# Mutating a minibinder against an SRPBCC domain-containing protein

The target was an SRPBCC domain-containing protein from an Alphaproteobacteria bacterium.

Target sequence: MTRPTAIAVQTFKASPQRVYEAILDPDMIARWMFGPLLREETILHIDSDLRVGGEFSYKVRRGDNEIDHVGKFVELDPPKRIVFTWGIVGESADDPSQVVIDITPTPEGCSVRLTHEMDEQWAAYVDMARGSWEKMLGVLATLL

Starting binder sequence: QSDLDELRELAAKAESLAEEAKTSDKEKREELFEEAAHAKARFRVRVKRRRRRRRRRGRSLSSSDEALIASLAKKIDEAIANIKKLLDE

A model of the two together, with the target as the first chain:
Amino acid sequence: MTRPTAIAVQTFKASPQRVYEAILDPDMIARWMFGPLLREETILHIDSDLRVGGEFSYKVRRGDNEIDHVGKFVELDPPKRIVFTWGIVGESADDPSQVVIDITPTPEGCSVRLTHEMDEQWAAYVDMARGSWEKMLGVLATLL
Amino acid sequence: QSDLDELRELAAKAESLAEEAKTSDKEKREELFEEAAHAKARFRVRVKRRRRRRRRRGRSLSSSDEALIASLAKKIDEAIANIKKLLDE
Repeated sequence: MTRPTAIAVQTFKASPQRVYEAILDPDMIARWMFGPLLREETILHIDSDLRVGGEFSYKVRRGDNEIDHVGKFVELDPPKRIVFTWGIVGESADDPSQVVIDITPTPEGCSVRLTHEMDEQWAAYVDMARGSWEKMLGVLATLL
Repeated sequence: QSDLDELRELAAKAESLAEEAKTSDKEKREELFEEAAHAKARFRVRVKRRRRRRRRRGRSLSSSDEALIASLAKKIDEAIANIKKLLDE
């Protein structure tokens, strides 16, 4: 049985290396994954140990809820590929999903394909996940 | 039993989100749908923790506890399906 998978694609006029670095830069993460371009929230911290096997924690407050996005870097292959696990503390962190980001050169810059594979019980959320990632990657494109 | 009460509260929360979605616009429905996912995820964690505590005492959950958990899980999943249906209209 095929696992539920959200796929988001975004083109960039920036080079593959610049996009790779921006995806992982904490200052950029605070702007392309979180913050006022996307939603009303307070960023509490963006912390990462940027190495294979390194862990990250992106913690925000939305309304009355604190949400801590955590994972581990599985692959870091600049400028072309990033793989990390993705979960929320107290929710999915013990059974995280996996996100694959592939960066492919184009004549005008590069194209990013983000693939988020999740457990079967989340199948109803695939379209929402795709839309959320598309919006985030779109924001990243405006910042480069 | 306070942890069973937490499970009931999470199911009630999901049902409340689905009820609110009936009279909400699309943007709000998306928010409610996401909140329902959080409720489901937290429900799963609470069930796992309860099962782990019982195993440490050399037991499994009673049949009445399992029936209650199944009933509450069904309520959460039905609430999520209802919100999803409204989003797809």

All structures and binding effects described here were predicted by computation, and none was measured.

## The helix facing target Tyr125 and Met128

The first variant put threonine in place of Glu30, a residue of the binder's second helix that rested against target Met128. It ranked far below the starting design. Thr30 only grazed the methionine, although binder Glu34 now lay against it. A short, β-branched side chain probably reached the target less well and suited the helix poorly.

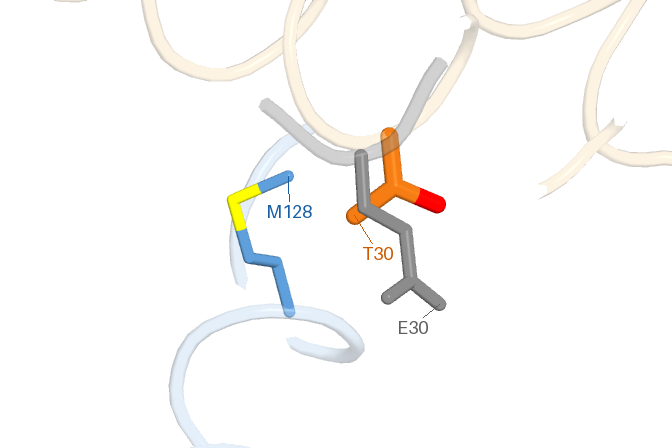
Threonine in place of Glu30 near target Met128, with the old side chain in gray, the new one in orange and the target in blue. Only one of the repeated predictions is pictured each time, with dashes for its possible hydrogen bonds; the text goes by what most predictions agree on, which may be fewer bonds.

Glycine was next tried in place of Ala37, which touched target Tyr125 and hydrogen-bonded to it through the backbone. Predicted affinity increased, and this variant became the working design. Gly37 gave up the packing but kept the hydrogen bond. Removing the methyl group may have let the tyrosine sit more comfortably against the helix.

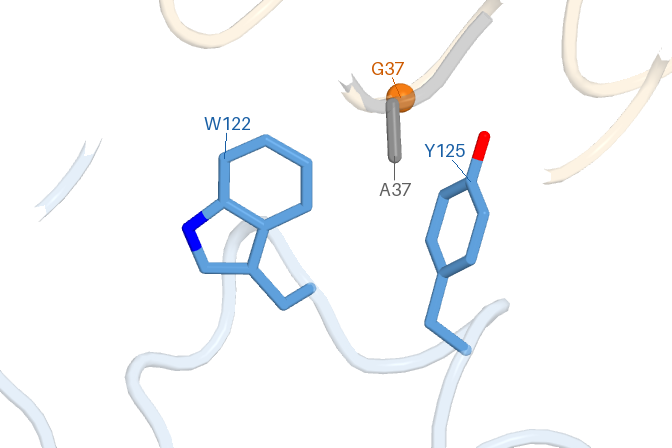
Glycine in place of Ala37, with target Trp122 and Tyr125.

Another variant carried isoleucine in place of Phe33, which lay against target Ala124, Tyr125 and Met128 and made a backbone hydrogen bond to the tyrosine. By the model, it was much less likely to bind. The binder could no longer be placed reliably on the target, suggesting that a branched aliphatic group could not substitute for the broad aromatic ring.

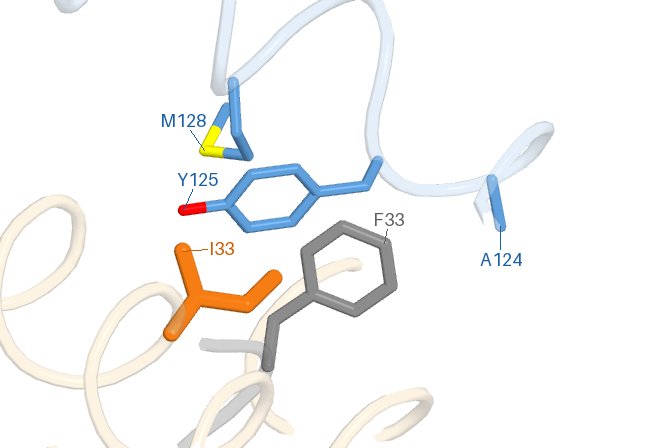
Isoleucine in place of Phe33, with target Ala124, Tyr125 and Met128.

Tyrosine in place of Glu34 changed a residue that, in the working design, only brushed target Tyr125 and Met128. The modelled interface deteriorated sharply. Tyr34 pressed against both residues and hydrogen-bonded to the target at Ser132 and the backbone of Met128 and Ala129. However, binder Lys40 lost its hydrogen bond to the backbone of target Gln121 and its contact with target Trp122. Accommodating the ring may have shifted the helix.

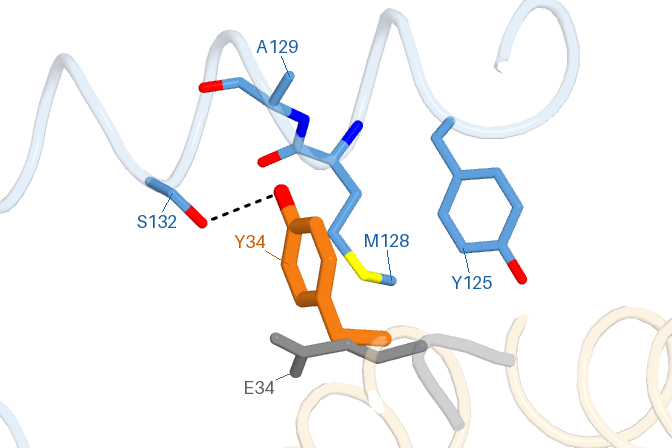
Tyrosine in place of Glu34, with target Tyr125, Met128, Ala129 and Ser132.

A double mutation put arginine in place of both Glu30, which contacted target Met128, and His38, which lay against target Glu91 and hydrogen-bonded to it. This variant was expected to be a weaker binder. Arg30 kept the methionine contact. Arg38 touched target Ile67 and Glu91, but lacked the hydrogen bond and came close to target Arg62. Repulsion between these positive charges was a plausible cause, though neither mutation was tested alone.

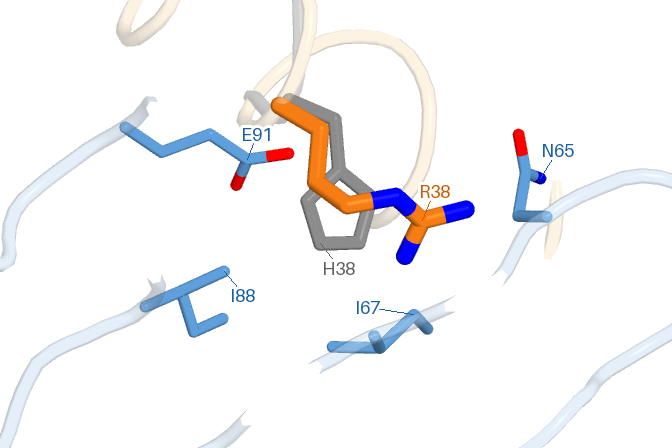
Arginine in place of His38, with target Asn65, Ile67, Ile88 and Glu91.

Proline was then placed at the position of binder Glu34, with its light contacts to target Tyr125 and Met128. Predicted affinity fell steeply. Pro34 settled against the methionine, while binder Lys40 lost the same interactions as in the Tyr34 variant. Proline lacks the amide hydrogen that a helix normally uses, so it may have distorted this segment.

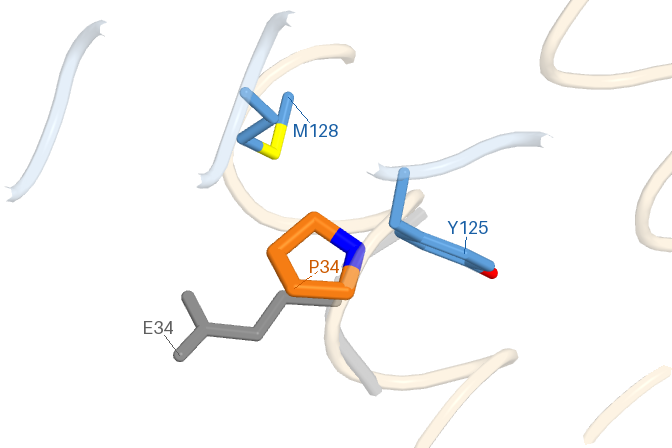
Proline in place of Glu34, with target Tyr125 and Met128.

## Target Glu91, Trp122 and the flanking patches

The next variant had leucine in place of Ala41, which sat against target Glu91 and Trp122. It ranked much lower than the working design. Leu41 kept both contacts and reached target Ser92, while binder Lys84 gained a contact with target Ala124. Despite these additions, the larger side chain probably crowded a place where the helix ran close to the target.

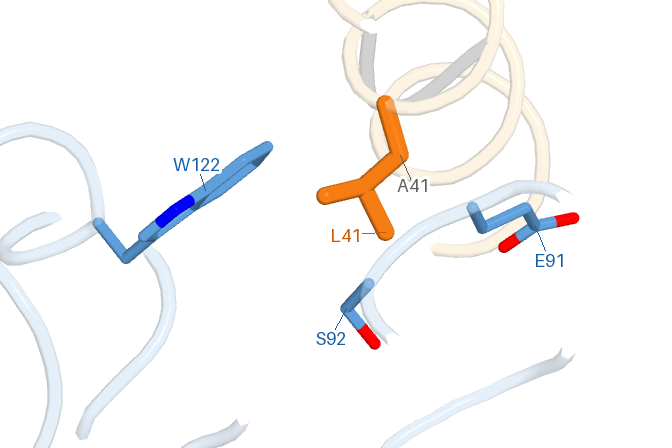
Leucine in place of Ala41, with target Glu91, Ser92 and Trp122.

Methionine in place of Glu30 removed a charge from the side chain contacting target Met128. Predicted affinity was essentially unchanged, and the working design kept its glutamate. Met30 preserved the contact, and binder Glu34 also came to rest on the target methionine. Taken with the threonine result, this suggested that reach or helix compatibility mattered more here than negative charge.

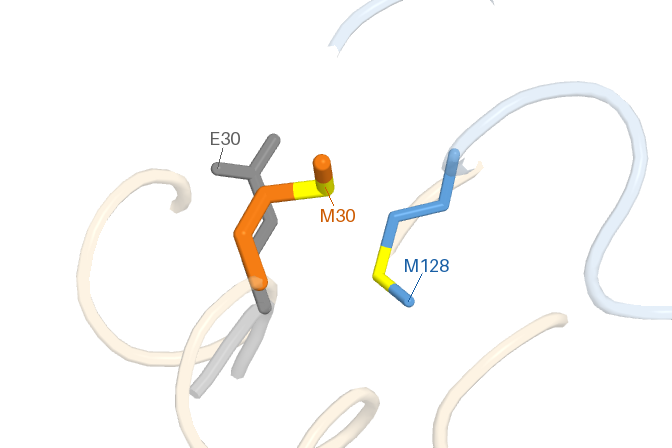
Methionine in place of Glu30, with target Met128.

Farther along the helix, alanine was introduced in place of Val45, which leaned on target Glu91. The modelled interface improved, and Ala45 joined Gly37 in the working design. Alanine still contacted the glutamate, so the contacts alone did not explain the gain. Its smaller size or stronger preference for helices may have helped.

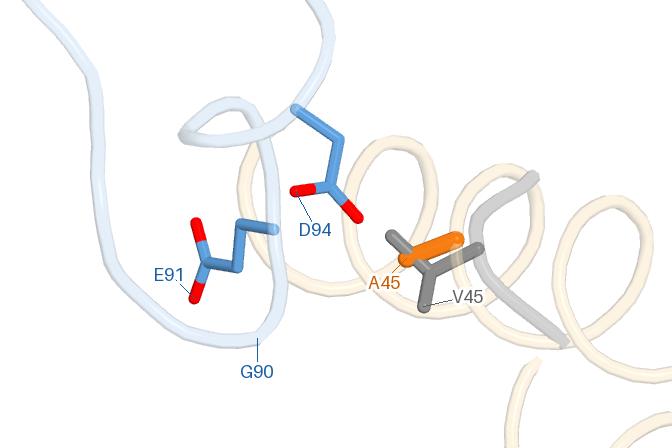
Alanine in place of Val45, with target Gly90, Glu91 and Asp94.

One variant combined phenylalanine in place of His38 with arginine in place of Lys48. The histidine had touched and hydrogen-bonded to target Glu91, whereas the lysine had only skimmed target Asp94 and Asp95. The model made binding far less likely. Arg48 contacted Asp94 and hydrogen-bonded to the Glu91 backbone, but Phe38 scarcely met target Ile88 and Glu91. Losing the histidine's polar interaction may have been costly, as in the Arg38 variant, although a second mutation complicated both comparisons.

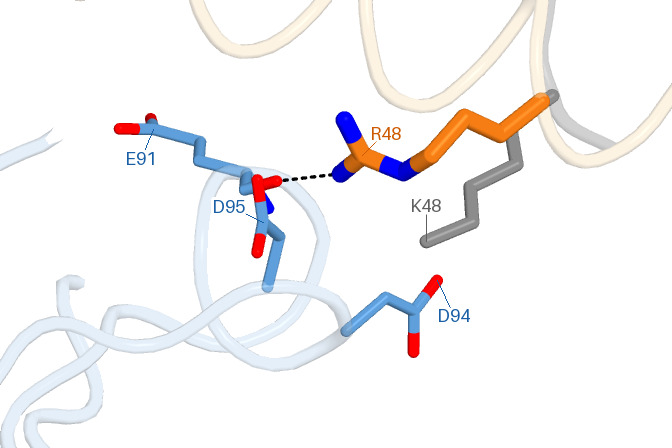
Arginine in place of Lys48, with target Glu91, Asp94 and Asp95.

Tryptophan in place of Ala41 was paired with lysine in place of Arg52. The alanine had rested on target Glu91 and Trp122, and the arginine had just reached target Asp94. A much weaker binder was predicted. Lys52 made no lasting contact, while Trp41 reproduced the leucine pattern, adding target Ser92 as binder Lys84 met target Ala124. That resemblance pointed to crowding at position 41, without excluding an effect of Lys52.

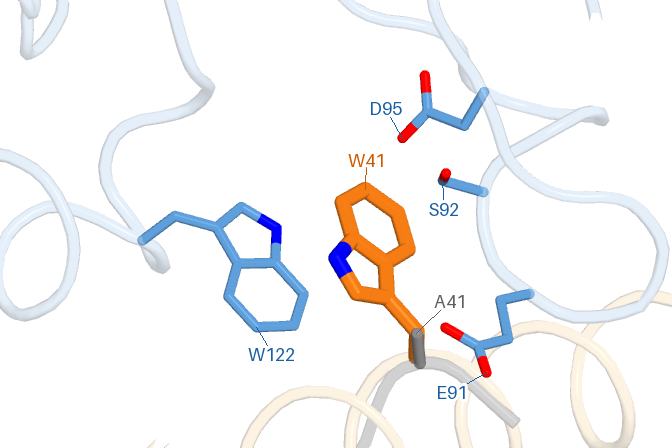
Tryptophan in place of Ala41, with target Glu91, Ser92, Asp95 and Trp122.

Isoleucine in place of Phe33 was then tried with Ala45 present. The phenylalanine still covered target Ala124, Tyr125 and Met128, with its backbone hydrogen-bonded to the tyrosine. Once more the variant ranked far lower, and no dependable bound arrangement emerged. The gain at position 45 apparently had not reduced the binder's reliance on the ring.

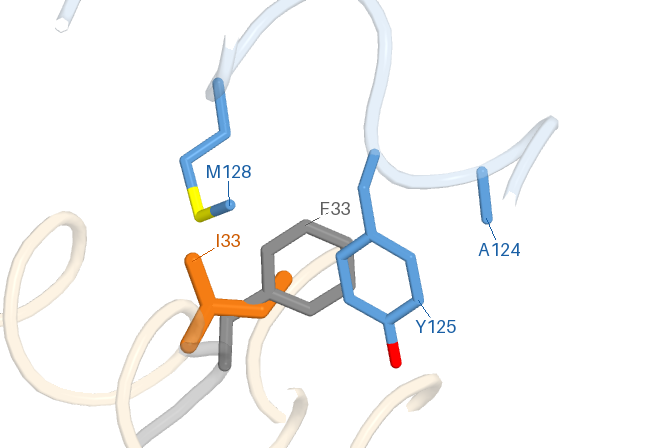
Isoleucine in place of Phe33, beside target Ala124, Tyr125 and Met128.

## The polar surface around target Gln121 and Asn65

Another pair of mutations put glycine in place of Ala41 and phenylalanine in place of Arg44. The alanine had contacted target Glu91 and Trp122, while the arginine had formed a salt bridge with target Asp95 and lain along target Gln121. Predicted affinity rose, and both mutations entered the working design.

Gly41 made only faint contact with target Gly90, Glu91 and Trp122, as did Phe44 with Gln121. The new interactions lay elsewhere: binder Glu34 formed a salt bridge with target Arg62, binder His38 met target Ile67, and binder Arg42 hydrogen-bonded to target Asn65. The helix may have settled toward these strand residues. Such a shift would fit the poor results with bulky residues at position 41, but neither mutation could be credited separately.

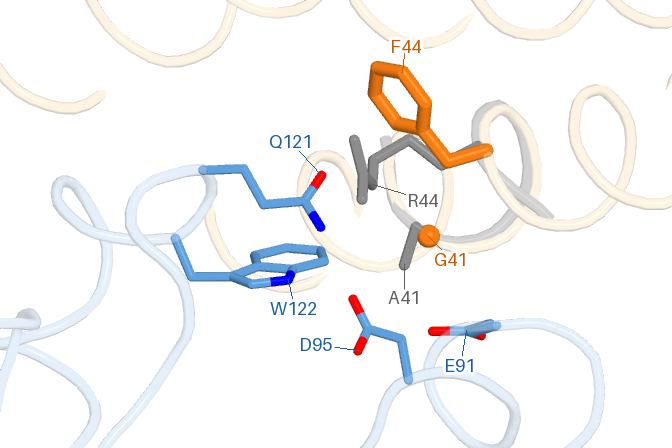
Glycine in place of Ala41 and phenylalanine in place of Arg44, with target Glu91, Asp95, Gln121 and Trp122.

Phenylalanine was next put in place of Lys40, which stretched along target Gln121 and Trp122 and hydrogen-bonded to the glutamine's backbone. The modelled interface deteriorated. Phe40 touched both residues but could not supply that hydrogen bond, and binder Arg42 lost its bond to target Asn65. Lysine probably suited the site because it offered both a hydrocarbon stem and a polar tip.

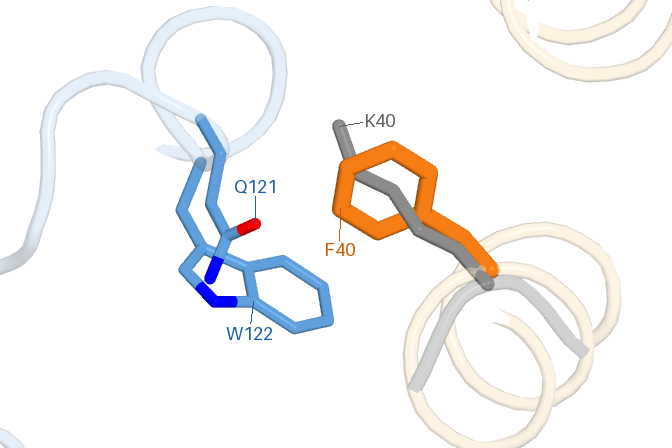
Phenylalanine in place of Lys40, with target Gln121 and Trp122.

Tyrosine in place of Phe44 added a hydroxyl to a ring that only grazed target Gln121. The variant ranked about level with the working design, which retained phenylalanine. Tyr44 made the same marginal contact, so the hydroxyl apparently found no useful partner.

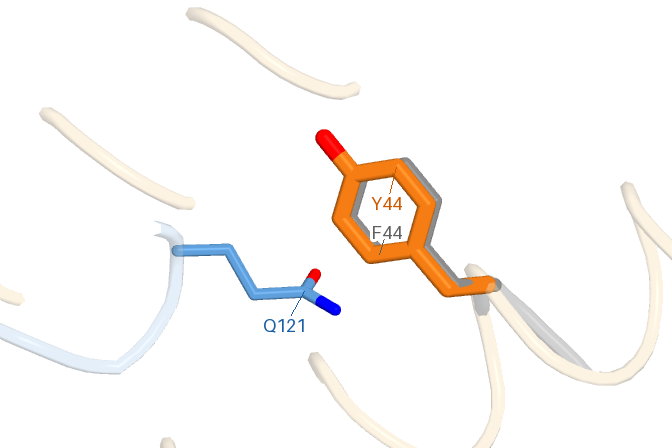
Tyrosine in place of Phe44, with target Gln121.

Methionine was tried in place of Arg42, which hydrogen-bonded to target Asn65 and engaged target Glu91 through both packing and a salt bridge. Predicted affinity stayed about the same, and arginine was kept. Met42 retained only the packing, suggesting that the polar interactions brought little net benefit, perhaps because water competed for them.

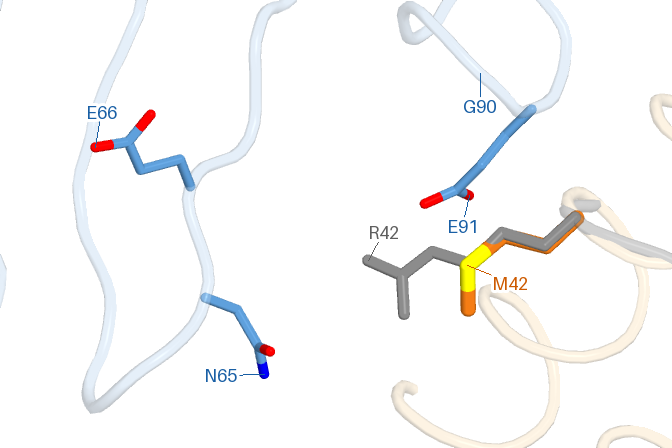
Methionine in place of Arg42, with target Asn65, Glu66, Gly90 and Glu91.

## The interface as a whole

The best design carried glycine in place of Ala37 and Ala41, phenylalanine in place of Arg44, and alanine in place of Val45. It ranked far above the starting design, and its interface was predicted with confidence.

Final binder sequence: QSDLDELRELAAKAESLAEEAKTSDKEKREELFEEAGHAKGRFFARVKRRRRRRRRRGRSLSSSDEALIASLAKKIDEAIANIKKLLDE

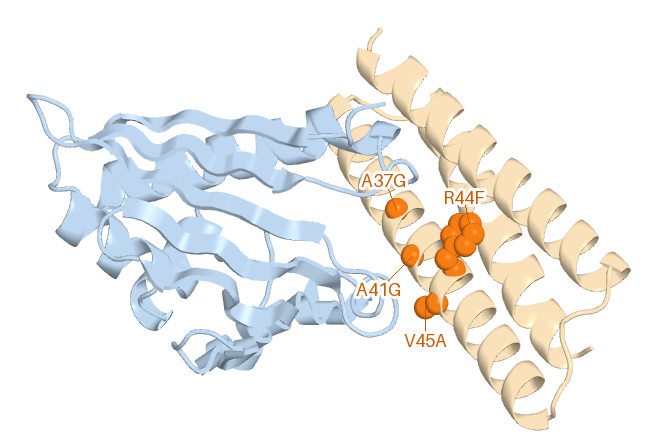
The whole final complex, with the target in pale blue, the binder in pale orange and the side chains that differ from the start as orange spheres.

The binder's second helix carried most of the modelled interface, extending to a salt bridge between binder Arg52 and target Asp94. From the third helix, Ile80 rested on target Tyr125 and Lys84 paired with target Asp127, although neither binder position was varied.

The predictions favored an aromatic anchor, binder Phe33, against target Ala124, Tyr125 and Met128. They also favored small residues along the same face: glycine at 37, alanine at 45, and glycine at 41 when accompanied by Phe44. Among the polar residues, the results supported keeping binder Lys40 by target Gln121 and Trp122, binder Glu34 within reach of target Arg62 and, less certainly, binder His38 beside target Glu91. Binder positions 30 and 42 tolerated methionine, and position 44 accepted phenylalanine or tyrosine.

The binder changes to avoid, by these predictions, were threonine at 30, isoleucine at 33, tyrosine or proline at 34, phenylalanine at 40 and bulk at 41. Overall, the model preferred a helix that kept its anchor and left room for the target's side chains, and additional contacts were no guarantee of higher predicted affinity.